Interviewer: What surface does this minibinder cover on its target, a LuxR family transcriptional regulator from Listeria?

Designer: It covers loops that mix charged and hydrophobic side chains, along with a highly charged helical patch. The structures and changes in binding described here are all computed, not measured.

Interviewer: The target sequence is: MNIDNICASKLKAIIISEIKNNHYETLRYVLFSEKDMTPFAVHLFWEDGNFIVNSRDERSYVVGKSFEFNSFEEAKEKFFRTLFLSVKRNRSDVEEGYQADYPSPLWQK

The starting binder, our current lead, is: EEEKEEILERIEIPIQTDEGDVYIVIYIFRKGGKVDASVYFNSDNALVRKLIRLIKRELLRLIRQ

This is the structural model for those sequences.
Amino acid sequence: MNIDNICASKLKAIIISEIKNNHYETLRYVLFSEKDMTPFAVHLFWEDGNFIVNSRDERSYVVGKSFEFNSFEEAKEKFFRTLFLSVKRNRSDVEEGYQADYPSPLWQK
Amino acid sequence: EEEKEEILERIEIPIQTDEGDVYIVIYIFRKGGKVDASVYFNSDNALVRKLIRLIKRELLRLIRQ
Repeated sequence: MNIDNICASKLKAIIISEIKNNHYETLRYVLFSEKDMTPFAVHLFWEDGNFIVNSRDERSYVVGKSFEFNSFEEAKEKFFRTLFLSVKRNRSDVEEGYQADYPSPLWQK
Repeated sequence: EEEKEEILERIEIPIQTDEGDVYIVIYIFRKGGKVDASVYFNSDNALVRKLIRLIKRELLRLIRQ
């Protein structure tokens, strides 16, 4: 079952609004574009009747398991938690003198 | 083309913690005719990240000899 383009566009707008509210604009995230190969990106998309949340490593392979939700609210919560944890991880690395996954104002100095 | 990376192995090691699952991802790859490795760890725990970096250094030493 495919989510139609209008529904996806509305769900994207909700997520983008929350991205702005959390000041996550510079994070790598991908919405409803599962073929996007951006390294380290956090993904949310629809596949086979579920919302899928996962993230990619430095070579664009999915890290760990993909999380499946039949609820958009649950998927959105997981998506933002994943973003939050990536910020926390990258800040810790920079504070200890190591390189972050990629450049962002959220963890530079 | 010339410096294309060929991934030979991808090893993913899950580690359960009180704060959720974390993963170590190890790549063994060929680039420029040489076999090399990289290690990624997706945890914010400073001590664990330091230990993984030491393990990465030893892995690279063994593979590159």

True or false: S38->R changes binding very little.

Designer: True, as predicted, so the lead stays. On binder strand 3, serine hydrogen-bonds to target E58 and R59. Arginine makes a salt bridge with E58 instead, while binder E5 loses its bridge to R59. Gains and losses may cancel.

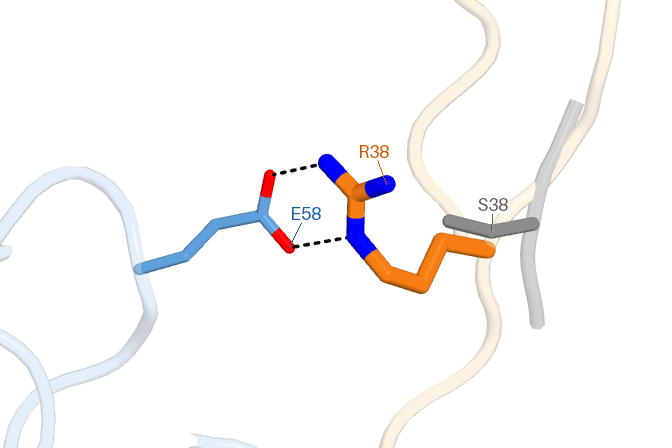
S38->R beside target E58, with the old side chain gray, the new one orange and the target blue. The close-ups each come from a single predicted structure, whose polar contacts are dashed; only those that persist from model to model count as bonds in the text.

Interviewer: Would Y27->W be worth keeping?

Designer: Not especially; predicted binding barely changes. On strand 2, tryptophan preserves tyrosine's hydrogen bond to target D57 and its packing against D57, R59 and Y61, adding E58. Either ring seems to serve.

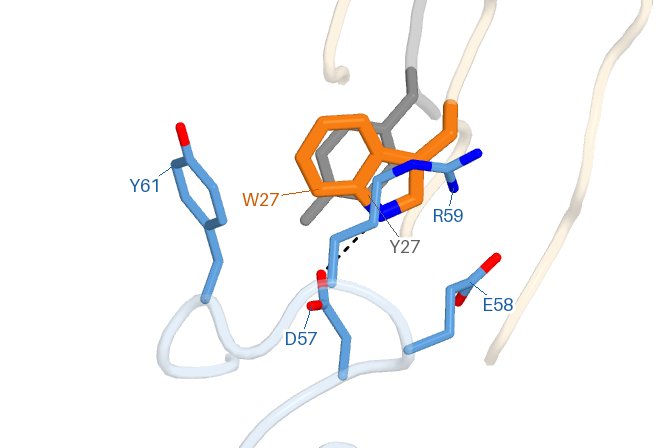
Y27->W with target D57, E58, R59 and Y61.

Interviewer: What is expected from E5->H with Y27->M?

Designer: Probably much weaker binding. The pair removes that ring and the salt bridge from binder loop residue E5 to target R59. No reliable pose emerges, and neither mutation can be blamed alone.

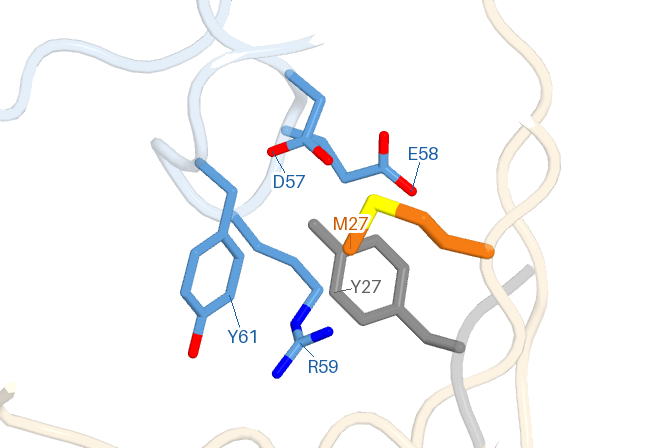
Y27->M with target D57, E58, R59 and Y61.

Interviewer: True or false: Y40->G makes little difference.

Designer: False; predicted binding deteriorates. This strand 3 tyrosine rests against target F40 and D57 and hydrogen-bonds to R89. The mutant's pose is uncertain, but glycine has no side chain to supply those contacts and may loosen the strand.

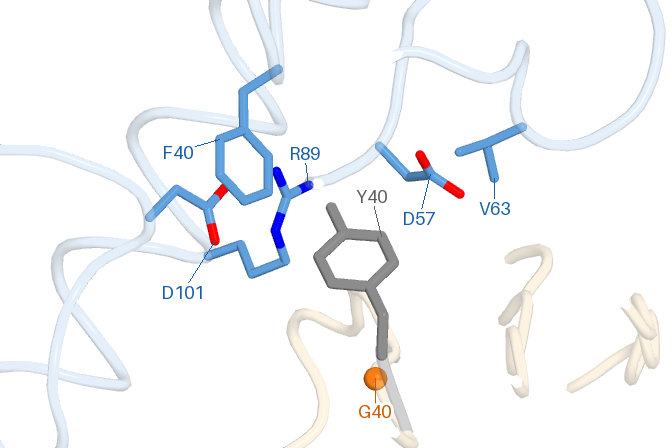
Y40->G among target F40, D57, V63, R89 and D101.

Interviewer: Would R10->E be worth adopting?

Designer: No, predicted binding falls sharply. From strand 1, arginine pairs with target D57, lies against Y61 and hydrogen-bonds to the V62 backbone. Glutamate would plausibly repel D57, though this mutant cannot be placed reliably.

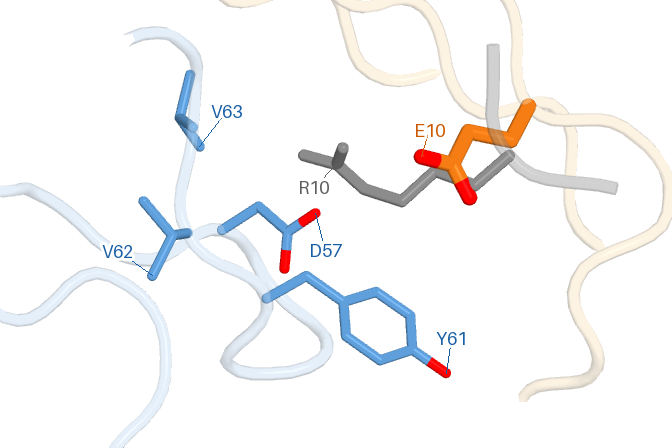
R10->E near target D57, Y61, V62 and V63.

Interviewer: What should we expect of D44->A?

Designer: Probably much stronger binding, making this the current lead. In a binder loop, aspartate contacts target K88 and R89, with a salt bridge to K88. Alanine gives up the bridge but still touches both and adds L85. A small nonpolar group may suit the leucine and the hydrocarbon stems of its neighbours better than a charge that must shed water.

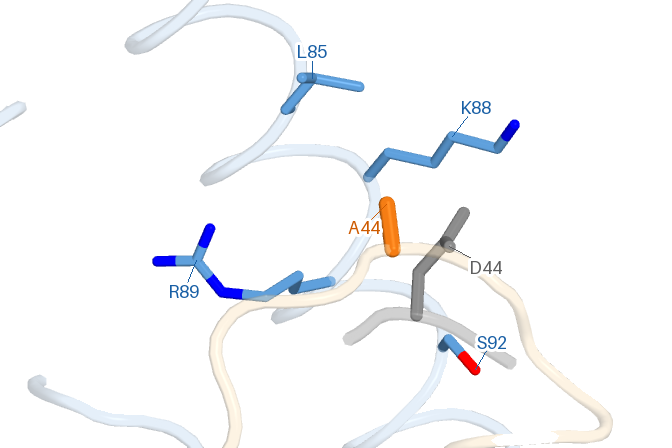
D44->A beside target L85, K88, R89 and S92.

Interviewer: True or false: against this lead, I52->K changes little.

Designer: False; modelled binding deteriorates greatly. Neither residue, in binder helix 1, contacts the target consistently, but neighbouring R53 loses its salt bridge to target D93. Replacing a hydrophobic side chain with a charge may disturb how the helix sits.

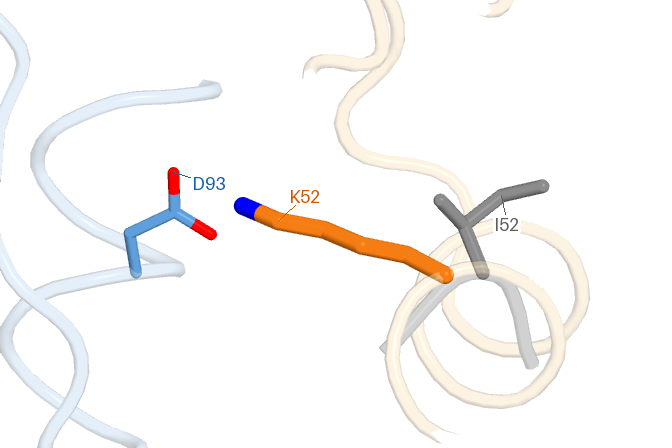
I52->K with target D93.

Interviewer: Is R53->E worth keeping?

Designer: No, predicted binding declines. This helix position still lies against target Y98 but loses the bridge to D93, where an acid presumably meets repulsion.

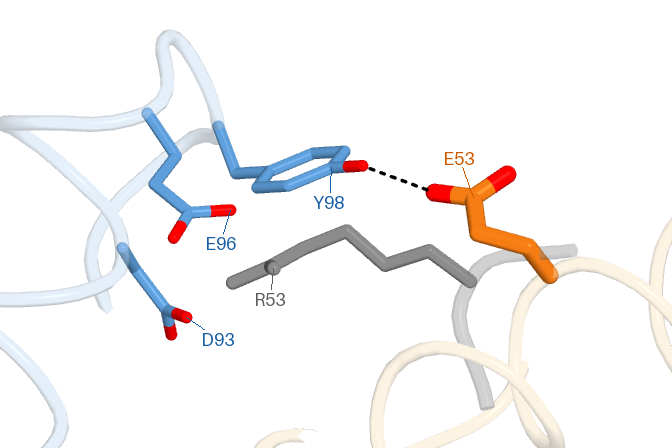
R53->E near target D93, E96 and Y98.

Interviewer: What is the likely outcome of F29->H?

Designer: Probably diminished binding. Both strand 2 residues only graze target R59. Binder Y27 loses contact with target Y61, yet salt bridges appear elsewhere, so the contacts offer no clear explanation.

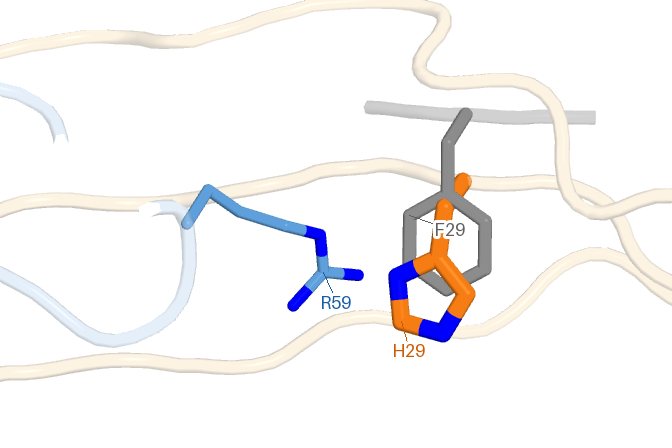
F29->H beside target R59.

Interviewer: True or false: F41->T leaves binding much the same.

Designer: False; predicted binding improves greatly, and the mutation joins A44 in the current lead. Old and new side chains alike only brush target R89. Elsewhere, binder D21 gains contact with target F67, and binder N42 with target V63, so the benefit may be indirect.

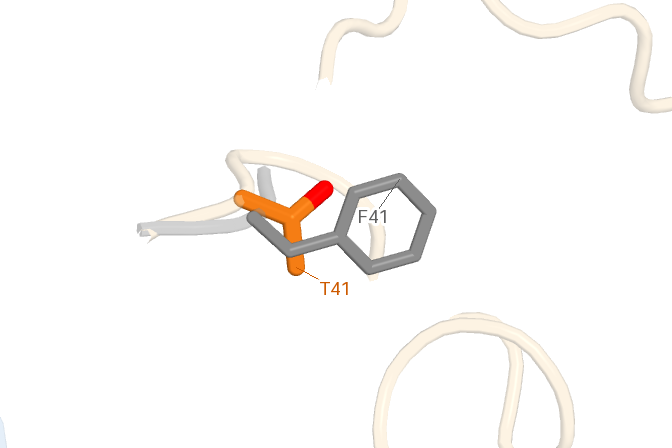
F41->T, with no target residue near enough to draw.

Interviewer: Would E5->D with Y27->K be worth adopting?

Designer: Not especially; computed binding barely moves. Position 5 loses its bridge to target R59, and lysine exchanges the ring's contacts for a hydrogen bond to the target V62 backbone. The pose shifts: binder R10 leaves target D57 and Y61 for the G64 backbone, and binder D21 pairs with target R81. The new contacts may compensate.

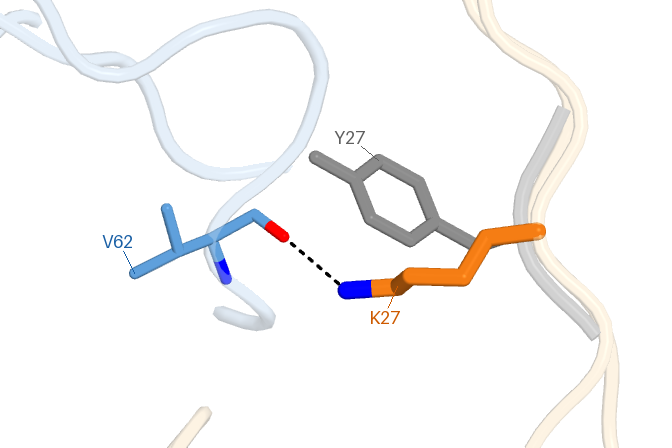
Y27->K beside target V62.

Interviewer: What is expected from R53->M?

Designer: Probably weaker binding. Methionine keeps the contact with target Y98 but cannot form the D93 salt bridge. Since neutral and acidic replacements both fall short, the positive charge appears to matter.

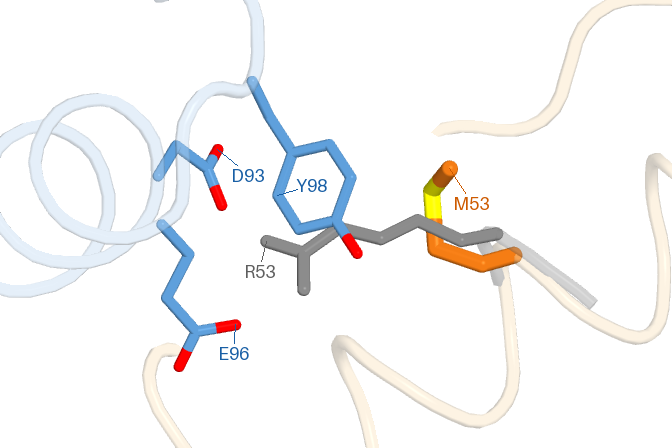
R53->M near target D93, E96 and Y98.

Interviewer: True or false: E12->Q with D21->E has little effect.

Designer: False; predicted binding improves, and both enter the current lead. On strand 1, glutamine keeps glutamate's hydrogen bond to the target G64 backbone. On strand 2, position 21 loses its bridge to target K65 and its contact with F67, now just skimming K65. That does not explain the gain, and neither mutation earns separate credit.

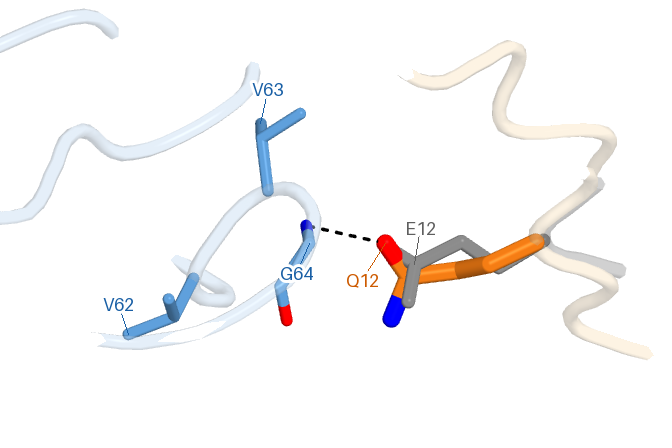
E12->Q alongside target V62, V63 and G64.

Interviewer: Would N42->H be worth keeping?

Designer: Not especially; modelled binding is about level. Either loop residue lies against target V63 and hydrogen-bonds to R89 through its own backbone, which may explain the tolerance.

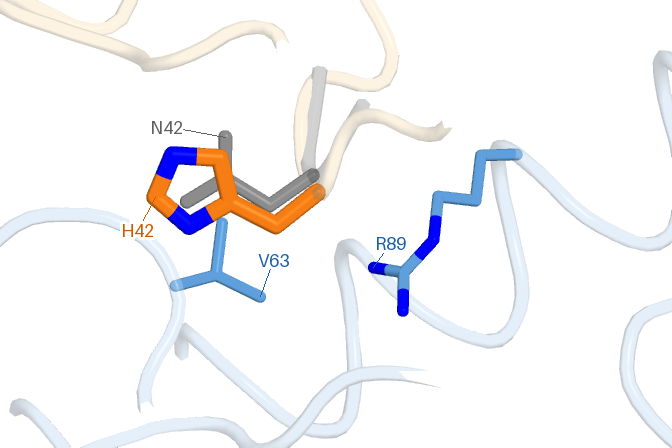
N42->H with target V63 and R89.

Interviewer: What should we expect of A44->F?

Designer: Probably much weaker binding. Phenylalanine leaves target K88 and R89, instead meeting Y98 and making a backbone hydrogen bond to D93. Binder S38 and Y40 lose their hydrogen bonds to target E58 and R89, respectively. The ring seems too bulky for alanine's place.

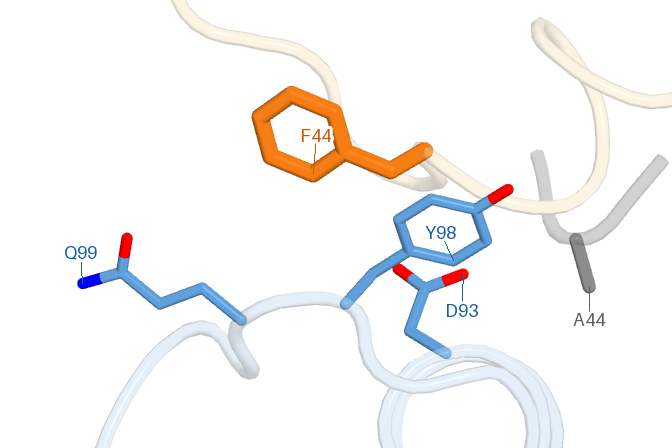
A44->F near target D93, Y98 and Q99.

Interviewer: True or false: D18->E changes binding very little.

Designer: True, by prediction, and the lead stays. This loop position has no lasting contact with the target either way, and its charge is preserved.

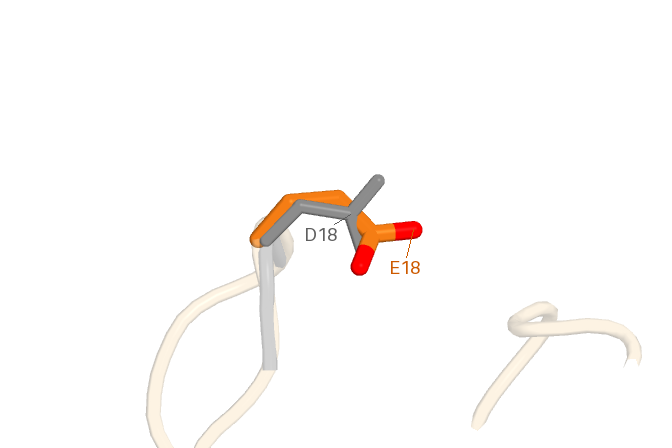
D18->E, with no target residue close enough to show.

Interviewer: Is S43->Q worth adopting?

Designer: No, predicted binding drops steeply. The loop serine only grazes target R89, and glutamine only grazes L85 and R89. Such light contacts do not explain the drop; perhaps the longer side chain disturbs the loop carrying binder A44.

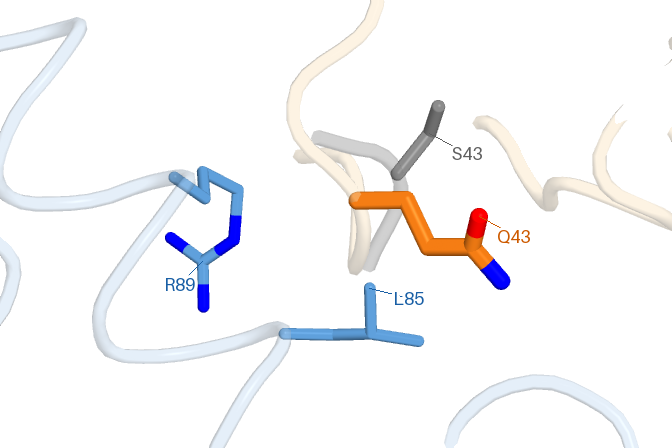
S43->Q beside target L85 and R89.

Interviewer: Which design comes out best overall?

Designer: The one carrying D44->A, F41->T, E12->Q and D21->E. It is predicted to bind far better than the start, with a confidently modelled interface. Its sequence is: EEEKEEILERIQIPIQTDEGEVYIVIYIFRKGGKVDASVYTNSANALVRKLIRLIKRELLRLIRQ

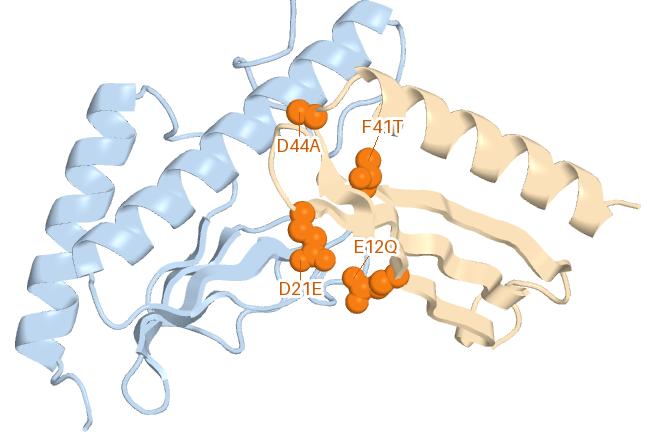
The final complex, with the target pale blue, the binder pale orange and side chains that differ from the start as orange spheres.

Interviewer: So what does this target want from a binder?

Designer: Along the target's loops, the predictions favor arginine at binder position 10, facing D57, and tyrosine at 40, reaching F40 and D57 as well as helical R89. Tyrosine or tryptophan at 27 covers target D57, R59 and Y61, with binder E5 pairing with R59, although D5 with K27 does about as well in a shifted pose. Against the helical patch, they favor a small nonpolar residue at 44 and a positive charge at 53, near target D93 and E96.

They also favor binder T41, I52, F29 and S43 over the alternatives tried, despite little direct contact, and Q12 together with E21. They disfavor an acid at 10, glycine at 40, aspartate or a bulky ring at 44, lysine at 52, losing the positive charge at 53, and H5 combined with M27.